The target is a polysaccharide biosynthesis domain-containing protein from Trichinellida.

Target sequence: MVEELSNEIEKLSEAFGNDMSIENAWAMTTYDNCQLHMDILSSCNPKYLRLSRCDDEIYNTFREQFPDLKVDVVDEFDLKTEEMKEKWRNFAEHFKDKVSDYNFGTLLRSDSDGVYDSANTFLVPKIQFLAIEIARNRENCNQKFCCS

Starting minibinder: SKEAGLKEVKRKIVNLVLRVLEKSAGESFLDTQAKVRGALRLAMKLVEKYLDDPKDIEMLRRFMDRILDAIIKANVEGKSHEEIMEVVREFKN

Structure prediction before any mutation:
């Protein structure tokens, strides 16, 4: 039983990255990212949390191109005007080769004081998620979860 | 012995986590940490399938939780990918 368990864990490790069924189970991770994100925000100081290997460049470019975009509460429709679509397309193109899966859909909370529930979430490209959540961390919008 | 077998299981769990970290080296830290959590959840299903002593099951669950927590803490502390790999390697002891 213990030896069988050890062998099965080794098989899991060897199959990882090479087995499409393991990779498909992996592809269900968007909702797990939401739960992990909330767990992390409540367990450490969000101001120092790193979300990518290029957070500084993402944040600096974001605030250069979107100096007045409020990140504490984000209205989905404000991101989708024709002017904003063009600015976000240009922003995403800058990070196309720097952020893995930059254009994949992920969930963003509208109100940074809320959790991931159906009333407080909408789909965005991963690069928009990173820009907004890095800004939320650095501009103290995620501090409610840090805690105590 | 059972104790030697459980030590080997822990070593294989650490190797699983190291494999995930290696394969996700170019990804965002949130994605990497989520993949580690997913892999550990699969490993936990195997633990529950093959073991029946609740104390051993809970010990391995806590061991896995400590590995994930150490990865998250190392990220917050600004450690590099290789430093995070080394933090995880220390769990083999």
């Amino acid at each position: 039983m213990v030896e069988e368990l050890s062998n099965e864990i080794e098989k899991l490790s060897e199959a990882f990255g090479n087995d499409m069924s393991i990779e498909n189970a992996w592809a269900m991770t968007t909702y797990d990212n939401c739960q992990l994100h909330m767990d992390i925000l409540s367990s450490c100081n969000p101001k120092y949390l790193r979300l990518s290997r290029c957070d500084d460049e993402i944040y600096n470019t974001f605030r250069e191109q979107f100096p007045d975009l409020k990140v504490d509460v984000v209205d989905e429709f404000d991101l989708k005007t024709e002017e904003m679509k063009e600015k976000w397309r240009n922003f995403a193109e800058h990070f196309k080769d720097k952020v893995s899966d930059y254009n994949f859909g992920t969930l963003l909370r509208s109100d940074s004081d809320g959790v991931y529930d159906s009333a407080n979430t909408f789909l965005v490209p991963k690069i928009q998620f990173l820009a907004i959540e890095i800004a939320r961390n650095r501009e103290n919008c995620n501090q409610k979860f840090c805690c105590s | 012995s059972k104790e030697a077998g459980l030590k080997e299981v822990k070593r294989k769990i650490v190797n699983l986590v190291l494999r995930v970290l290696e394969k996700s080296a170019g990804e965002s830290f949130l994605d990497t940490q989520a993949k580690v959590r997913g892999a550990l959840r699969l490993a936990m299903k195997l633990v529950e399938k093959y073991l029946d002593d609740p104390k051993d099951i809970e010990m391995l669950r806590r061991f896995m939780d400590r590995i994930l927590d150490a990865i998250i803490k190392a990220n917050v502390e600004g450690k590099s990918h290789e430093e995070i790999m080394e933090v995880v390697r220390e769990f083999k002891n």

All structures and binding effects described here are computed, and none is measured in the laboratory.

## L16Y and L42K

The binder mutations L16Y and L42K together are predicted to strengthen binding. In helix 1, Y16 keeps leucine's contacts with target L12 and S13 and also reaches F16. In helix 2, K42 largely withdraws from target L12, which binder L46 now meets. Binder R19 also gains a hydrogen bond to the target S13 backbone. The credit cannot be divided between the mutations, and both go into the new parent.

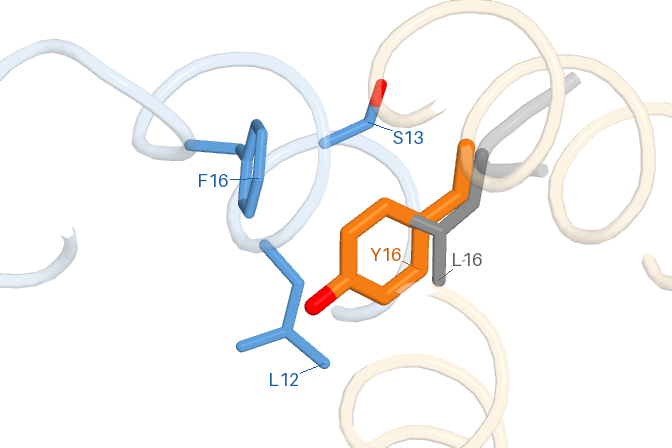
L16Y beside target L12, S13 and F16, with the old side chain gray, the new one orange and target residues blue. Dashes in these pictures mark polar contacts in a single prediction; only those that persist from model to model count as bonds in the text.

## D31K

D31K, in helix 2, is strongly disfavored by the calculation. The parent's D31 forms a salt bridge with target K126 and a hydrogen bond to N33, despite lying near the acidic D101. The mutant cannot be placed reliably on the target, probably because lysine turns attraction to K126 into repulsion. D31 stays.

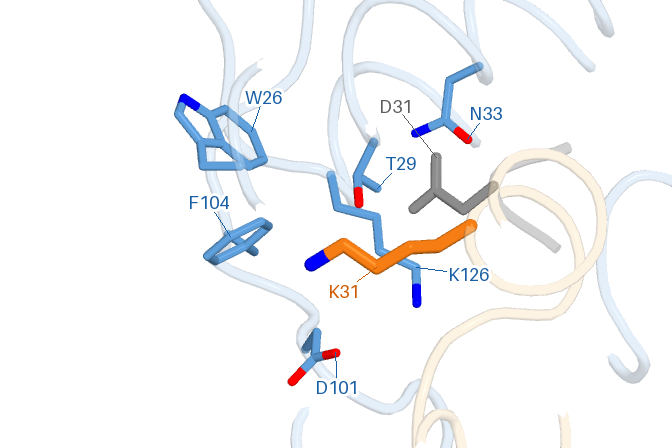
D31K with target W26, T29, N33, D101, F104 and K126.

## A25E and F29L

Combining A25E with F29L leaves predicted binding about the same. In helix 2, L29 lies along target R50 through R53 as phenylalanine does, keeping the backbone hydrogen bond with L51. Loop residue 25 loses its backbone bond to target R53, while binder E27 gains one to target S100, and helix 3 loses contacts with target C44 and R50. Gains and losses may cancel. Neither mutation is kept.

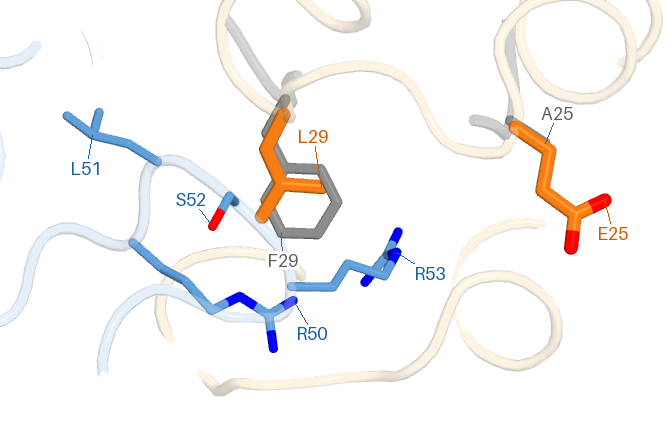
F29L and A25E with target R50, L51, S52 and R53.

## S28T

The S28T mutant is predicted to bind more tightly. Serine in this loop only grazes target L51, D101, K126 and L130, whereas threonine rests against S52. Binder D31 also no longer sits close to target D101. Better packing and less charge repulsion plausibly outweigh a lost hydrogen bond from binder K12 to target S6. T28 joins the parent.

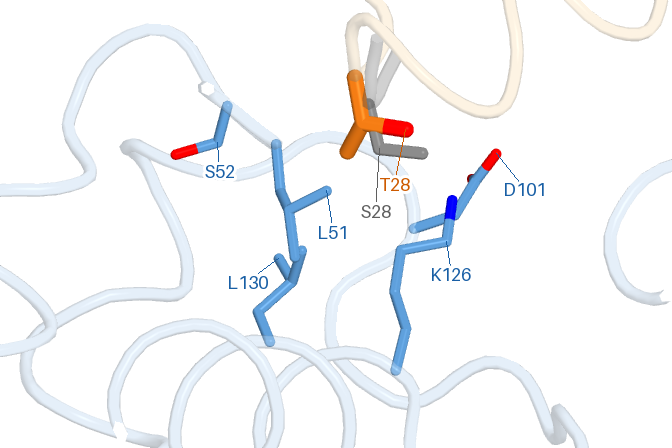
S28T among target L51, S52, D101, K126 and L130.

## Y16L

The reversion Y16L makes little difference to predicted binding. Either side chain covers target L12 and S13. Binder K42 gains contact with target W26, while binder R19 and L46 lose packing against target S13 and L12, respectively. Tyrosine thus seems dispensable in this background, hinting that L42K contributes to the earlier gain. The parent retains Y16.

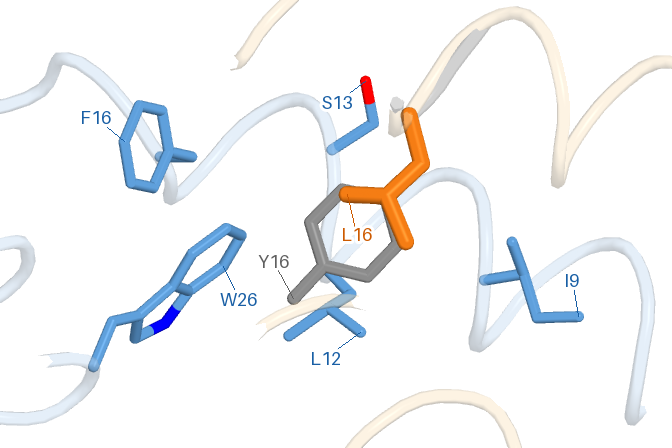
Y16L with target I9, L12, S13, F16 and W26.

## A43T

The calculation is indifferent to A43T. Alanine at this helix 2 position just brushes target L12, and the larger threonine reaches I9. Binder K12, I13 and L46 already engage that isoleucine, so further contact may add little. A43 stays.

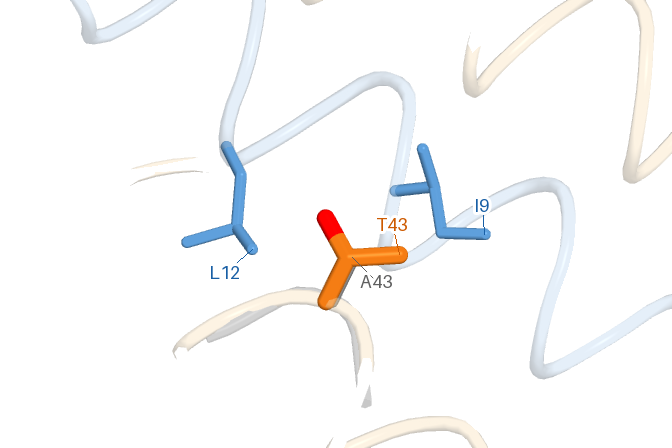
A43T near target I9 and L12.

## F29H

With F29H, predicted binding is essentially unchanged. Histidine preserves the packing along target R50 through R53 and the backbone pairing with L51, and adds hydrogen bonds to R53 and the S52 backbone. These may only repay the cost of taking a polar ring out of water. The parent keeps F29.

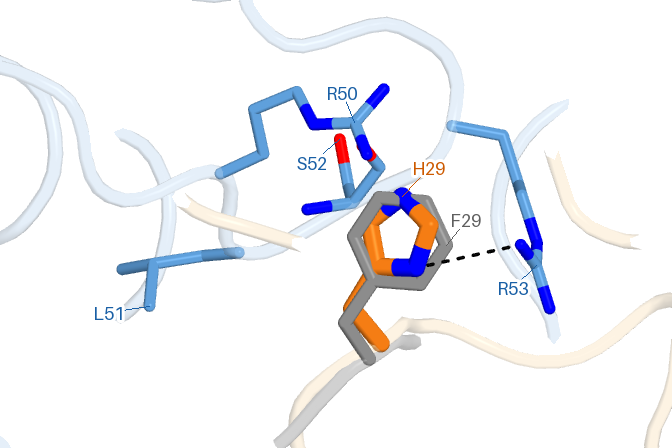
F29H alongside target R50, L51, S52 and R53.

## Y50F and V76L

Together, Y50F and V76L are predicted to weaken binding greatly. In helix 2, F50 lacks the hydroxyl but still meets target E4, L5 and E8. In helix 3, L76 touches target L49 as well as C44, and binder N75 gains a hydrogen bond to target R50. These contacts do not explain the loss, and this mutant alone cannot assign it to either mutation. Both are dropped.

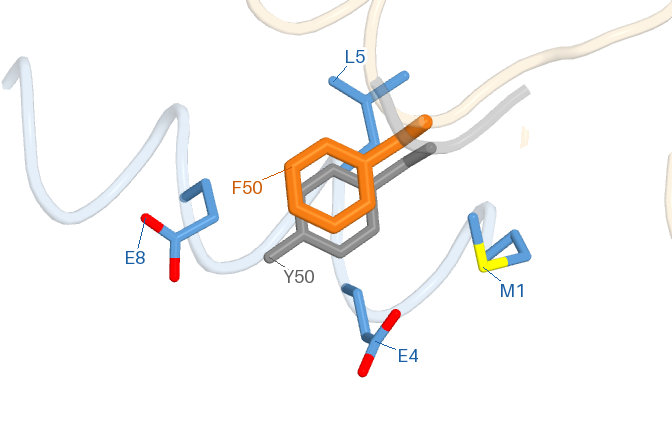
Y50F with target M1, E4, L5 and E8.

## L51W

By the model, the L51W mutant is far less likely to bind. Tryptophan in this binder loop touches target V2 and L5 as leucine does, but binder L6 loses target V2 and binder V9 loses target S6. The bulky indole may wedge helix 1 away from the target's N-terminal helix. Leucine stays.

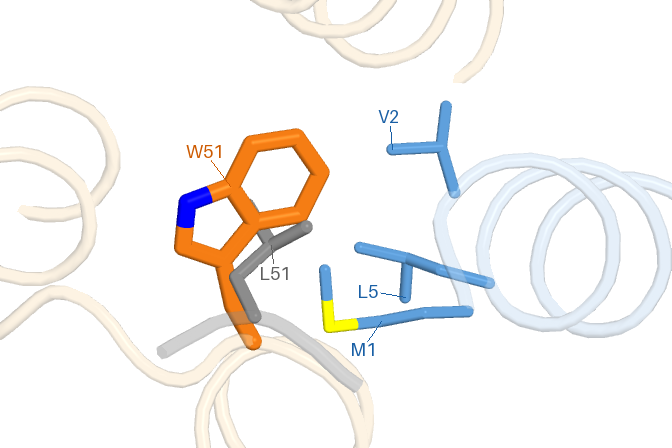
L51W next to target M1, V2 and L5.

## V76I

V76I is predicted to diminish binding. Isoleucine contacts target C44 just as valine does. Binder N75 gains a hydrogen bond to target R50, while binder R19 loses one to the target F16 backbone. The extra carbon may shift how the binder sits, though the local contacts show no clear defect. The parent is unchanged.

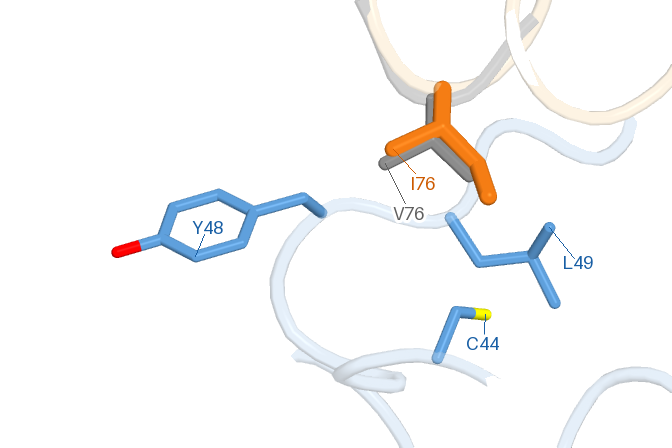
V76I with target C44, Y48 and L49.

## V76L

On its own, V76L is predicted to weaken binding sharply. Leucine again extends beyond target C44 to L49, and binder N75 again bonds to target R50. This mutation is enough to account for the loss seen with Y50F and V76L together, leaving the separate effect of Y50F unknown. Alongside V76I, it suggests a site poorly suited to side chains larger than valine, even when they add contacts. V76 stays.

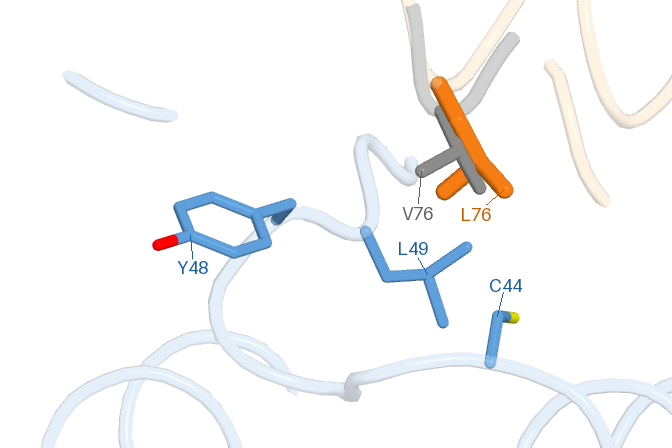
V76L beside target C44, Y48 and L49.

## G38A and A74E

The calculation disfavors the pair G38A and A74E. Before and after, position 38 in helix 2 only skims target D32, and position 74 in helix 3 only skims target R50. The visible change, a new hydrogen bond from binder K12 to target S6, does not explain the decline. Neither mutation can be singled out, and neither is kept.

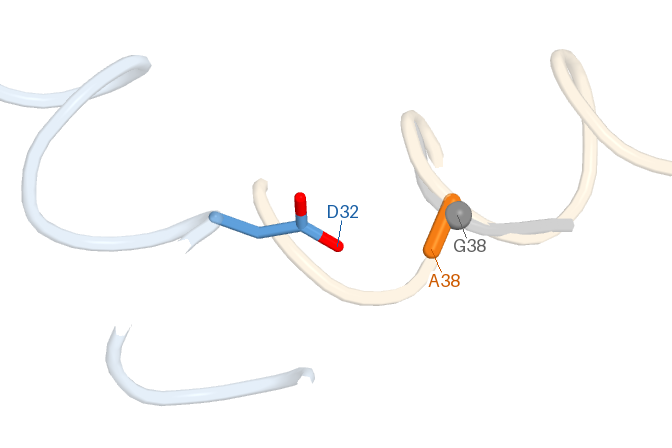
G38A near target D32.

## F29K

The F29K mutant is predicted to bind much more weakly. Phenylalanine lies along target R50 through R53 and pairs with the L51 backbone, but with lysine no dependable binding arrangement emerges. Since leucine and histidine are tolerated, the likely problem is a positive charge beside target R50 and R53. F29 remains.

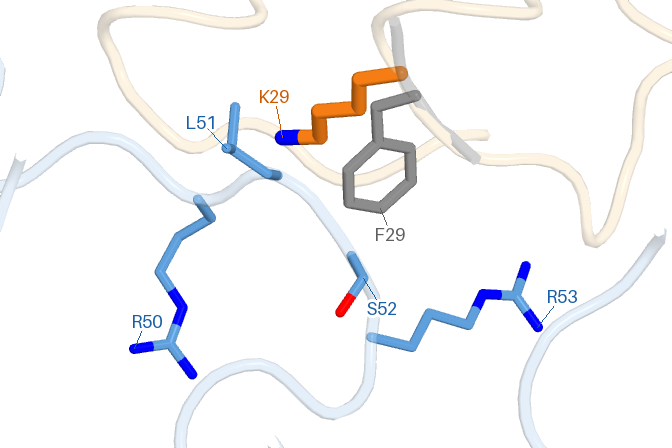
F29K with target R50, L51, S52 and R53.

## Q33M

Q33M, in helix 2, is predicted to boost binding greatly. Glutamine hardly reaches target L36 and I40, while methionine settles against both. Its flexible, nonpolar side chain probably covers this hydrophobic patch without the cost of burying an amide.

Nearby, binder F29 trades target R50 and S52 for L49, binder L30 gains target L51, and binder A25 loses its backbone bond to target R53. Farther off, binder R19 picks up target E14. This mutant becomes the parent.

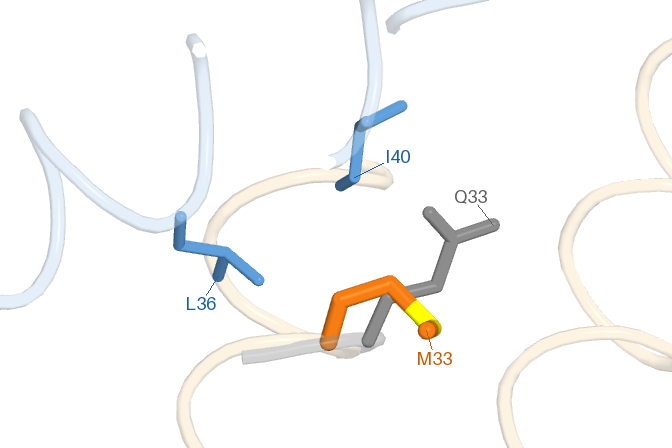
Q33M with target L36 and I40.

## V76T

V76T is neither favored nor disfavored by the calculation. In this parent, valine touches target C44, Y48 and L49, and threonine does the same. The two have nearly the same branched shape, which suggests that size and shape matter more here than strict hydrophobicity. The parent keeps valine.

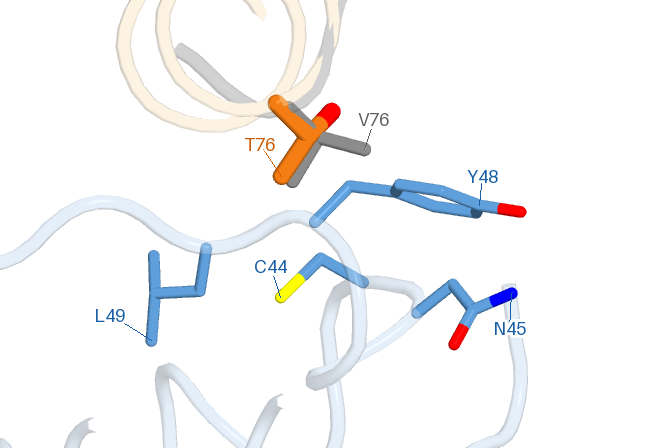
V76T among target C44, N45, Y48 and L49.

## R19K

Predicted binding holds steady with R19K. From helix 1, arginine hydrogen-bonds to the backbone of target S13, E14 and F16. Lysine keeps only the bond to S13, while binder K12 gains one to target S6. The lost bonds may be worth little because water competes for them. R19 stays.

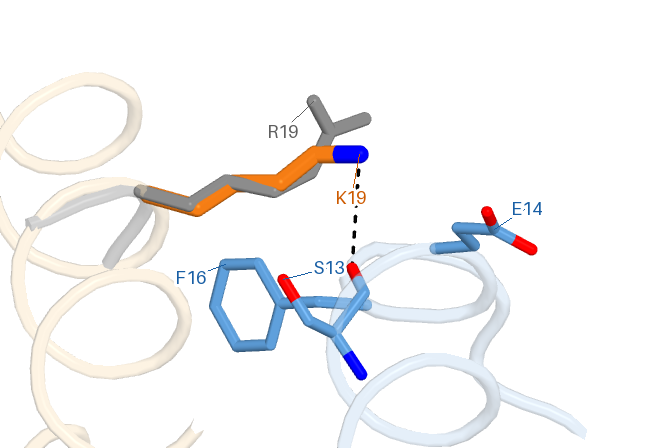
R19K with target S13, E14 and F16.

## A25E

A25E alone has no appreciable effect on predicted binding. Neither alanine nor glutamate makes lasting contact with the target from this loop position in the current parent, which probably explains the tolerance. The mutation is not carried forward.

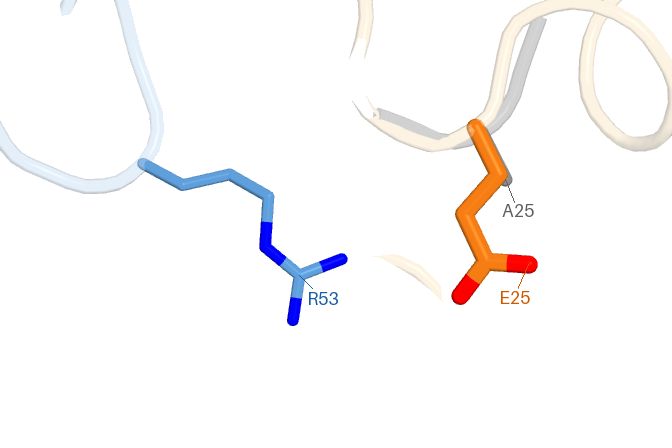
A25E with target R53.

## Final design

The best design is the Q33M mutant, which carries L16Y, S28T, Q33M and L42K. It is predicted to bind far more tightly than the starting minibinder, with a confidently modelled interface.

Final sequence: SKEAGLKEVKRKIVNYVLRVLEKSAGETFLDTMAKVRGALRKAMKLVEKYLDDPKDIEMLRRFMDRILDAIIKANVEGKSHEEIMEVVREFKN

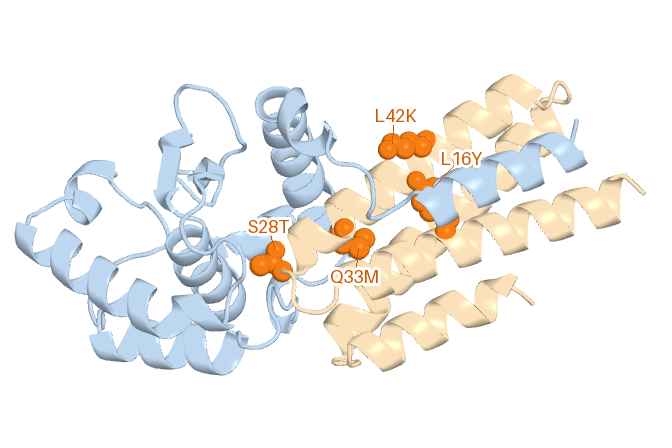
The whole final complex, with the target pale blue, the binder pale orange and the side chains that differ from the start as orange spheres.

## What the target wants

The predictions favor nonpolar side chains early in binder helix 2: M33 against target L36 and I40, and L30 against target H37, L51 and F129. Binder position 29 pairs with the target L51 backbone and accepts phenylalanine, histidine or leucine, while threonine is preferred over serine at 28. Complementary charges flank this patch, notably binder D31 opposite target K126. Binder R37 and R41 form salt bridges with target D39 and D32, though, like L30, they are untested by mutation.

Along the target's N-terminal helix, the modelled interface rests on binder L6, V9, I13, L46, V47, Y50 and L51, with tyrosine or leucine at 16 and arginine or lysine at 19. Near target C44, the predictions favor a small branched residue, valine or threonine, at binder position 76.

The calculations argue against lysine at binder positions 29 and 31, tryptophan at 51, leucine or isoleucine at 76, and G38A combined with A74E. Overall, they favor covering the target's hydrophobic surface with well-sized side chains and respecting its charges over simply adding hydrogen bonds or bulk.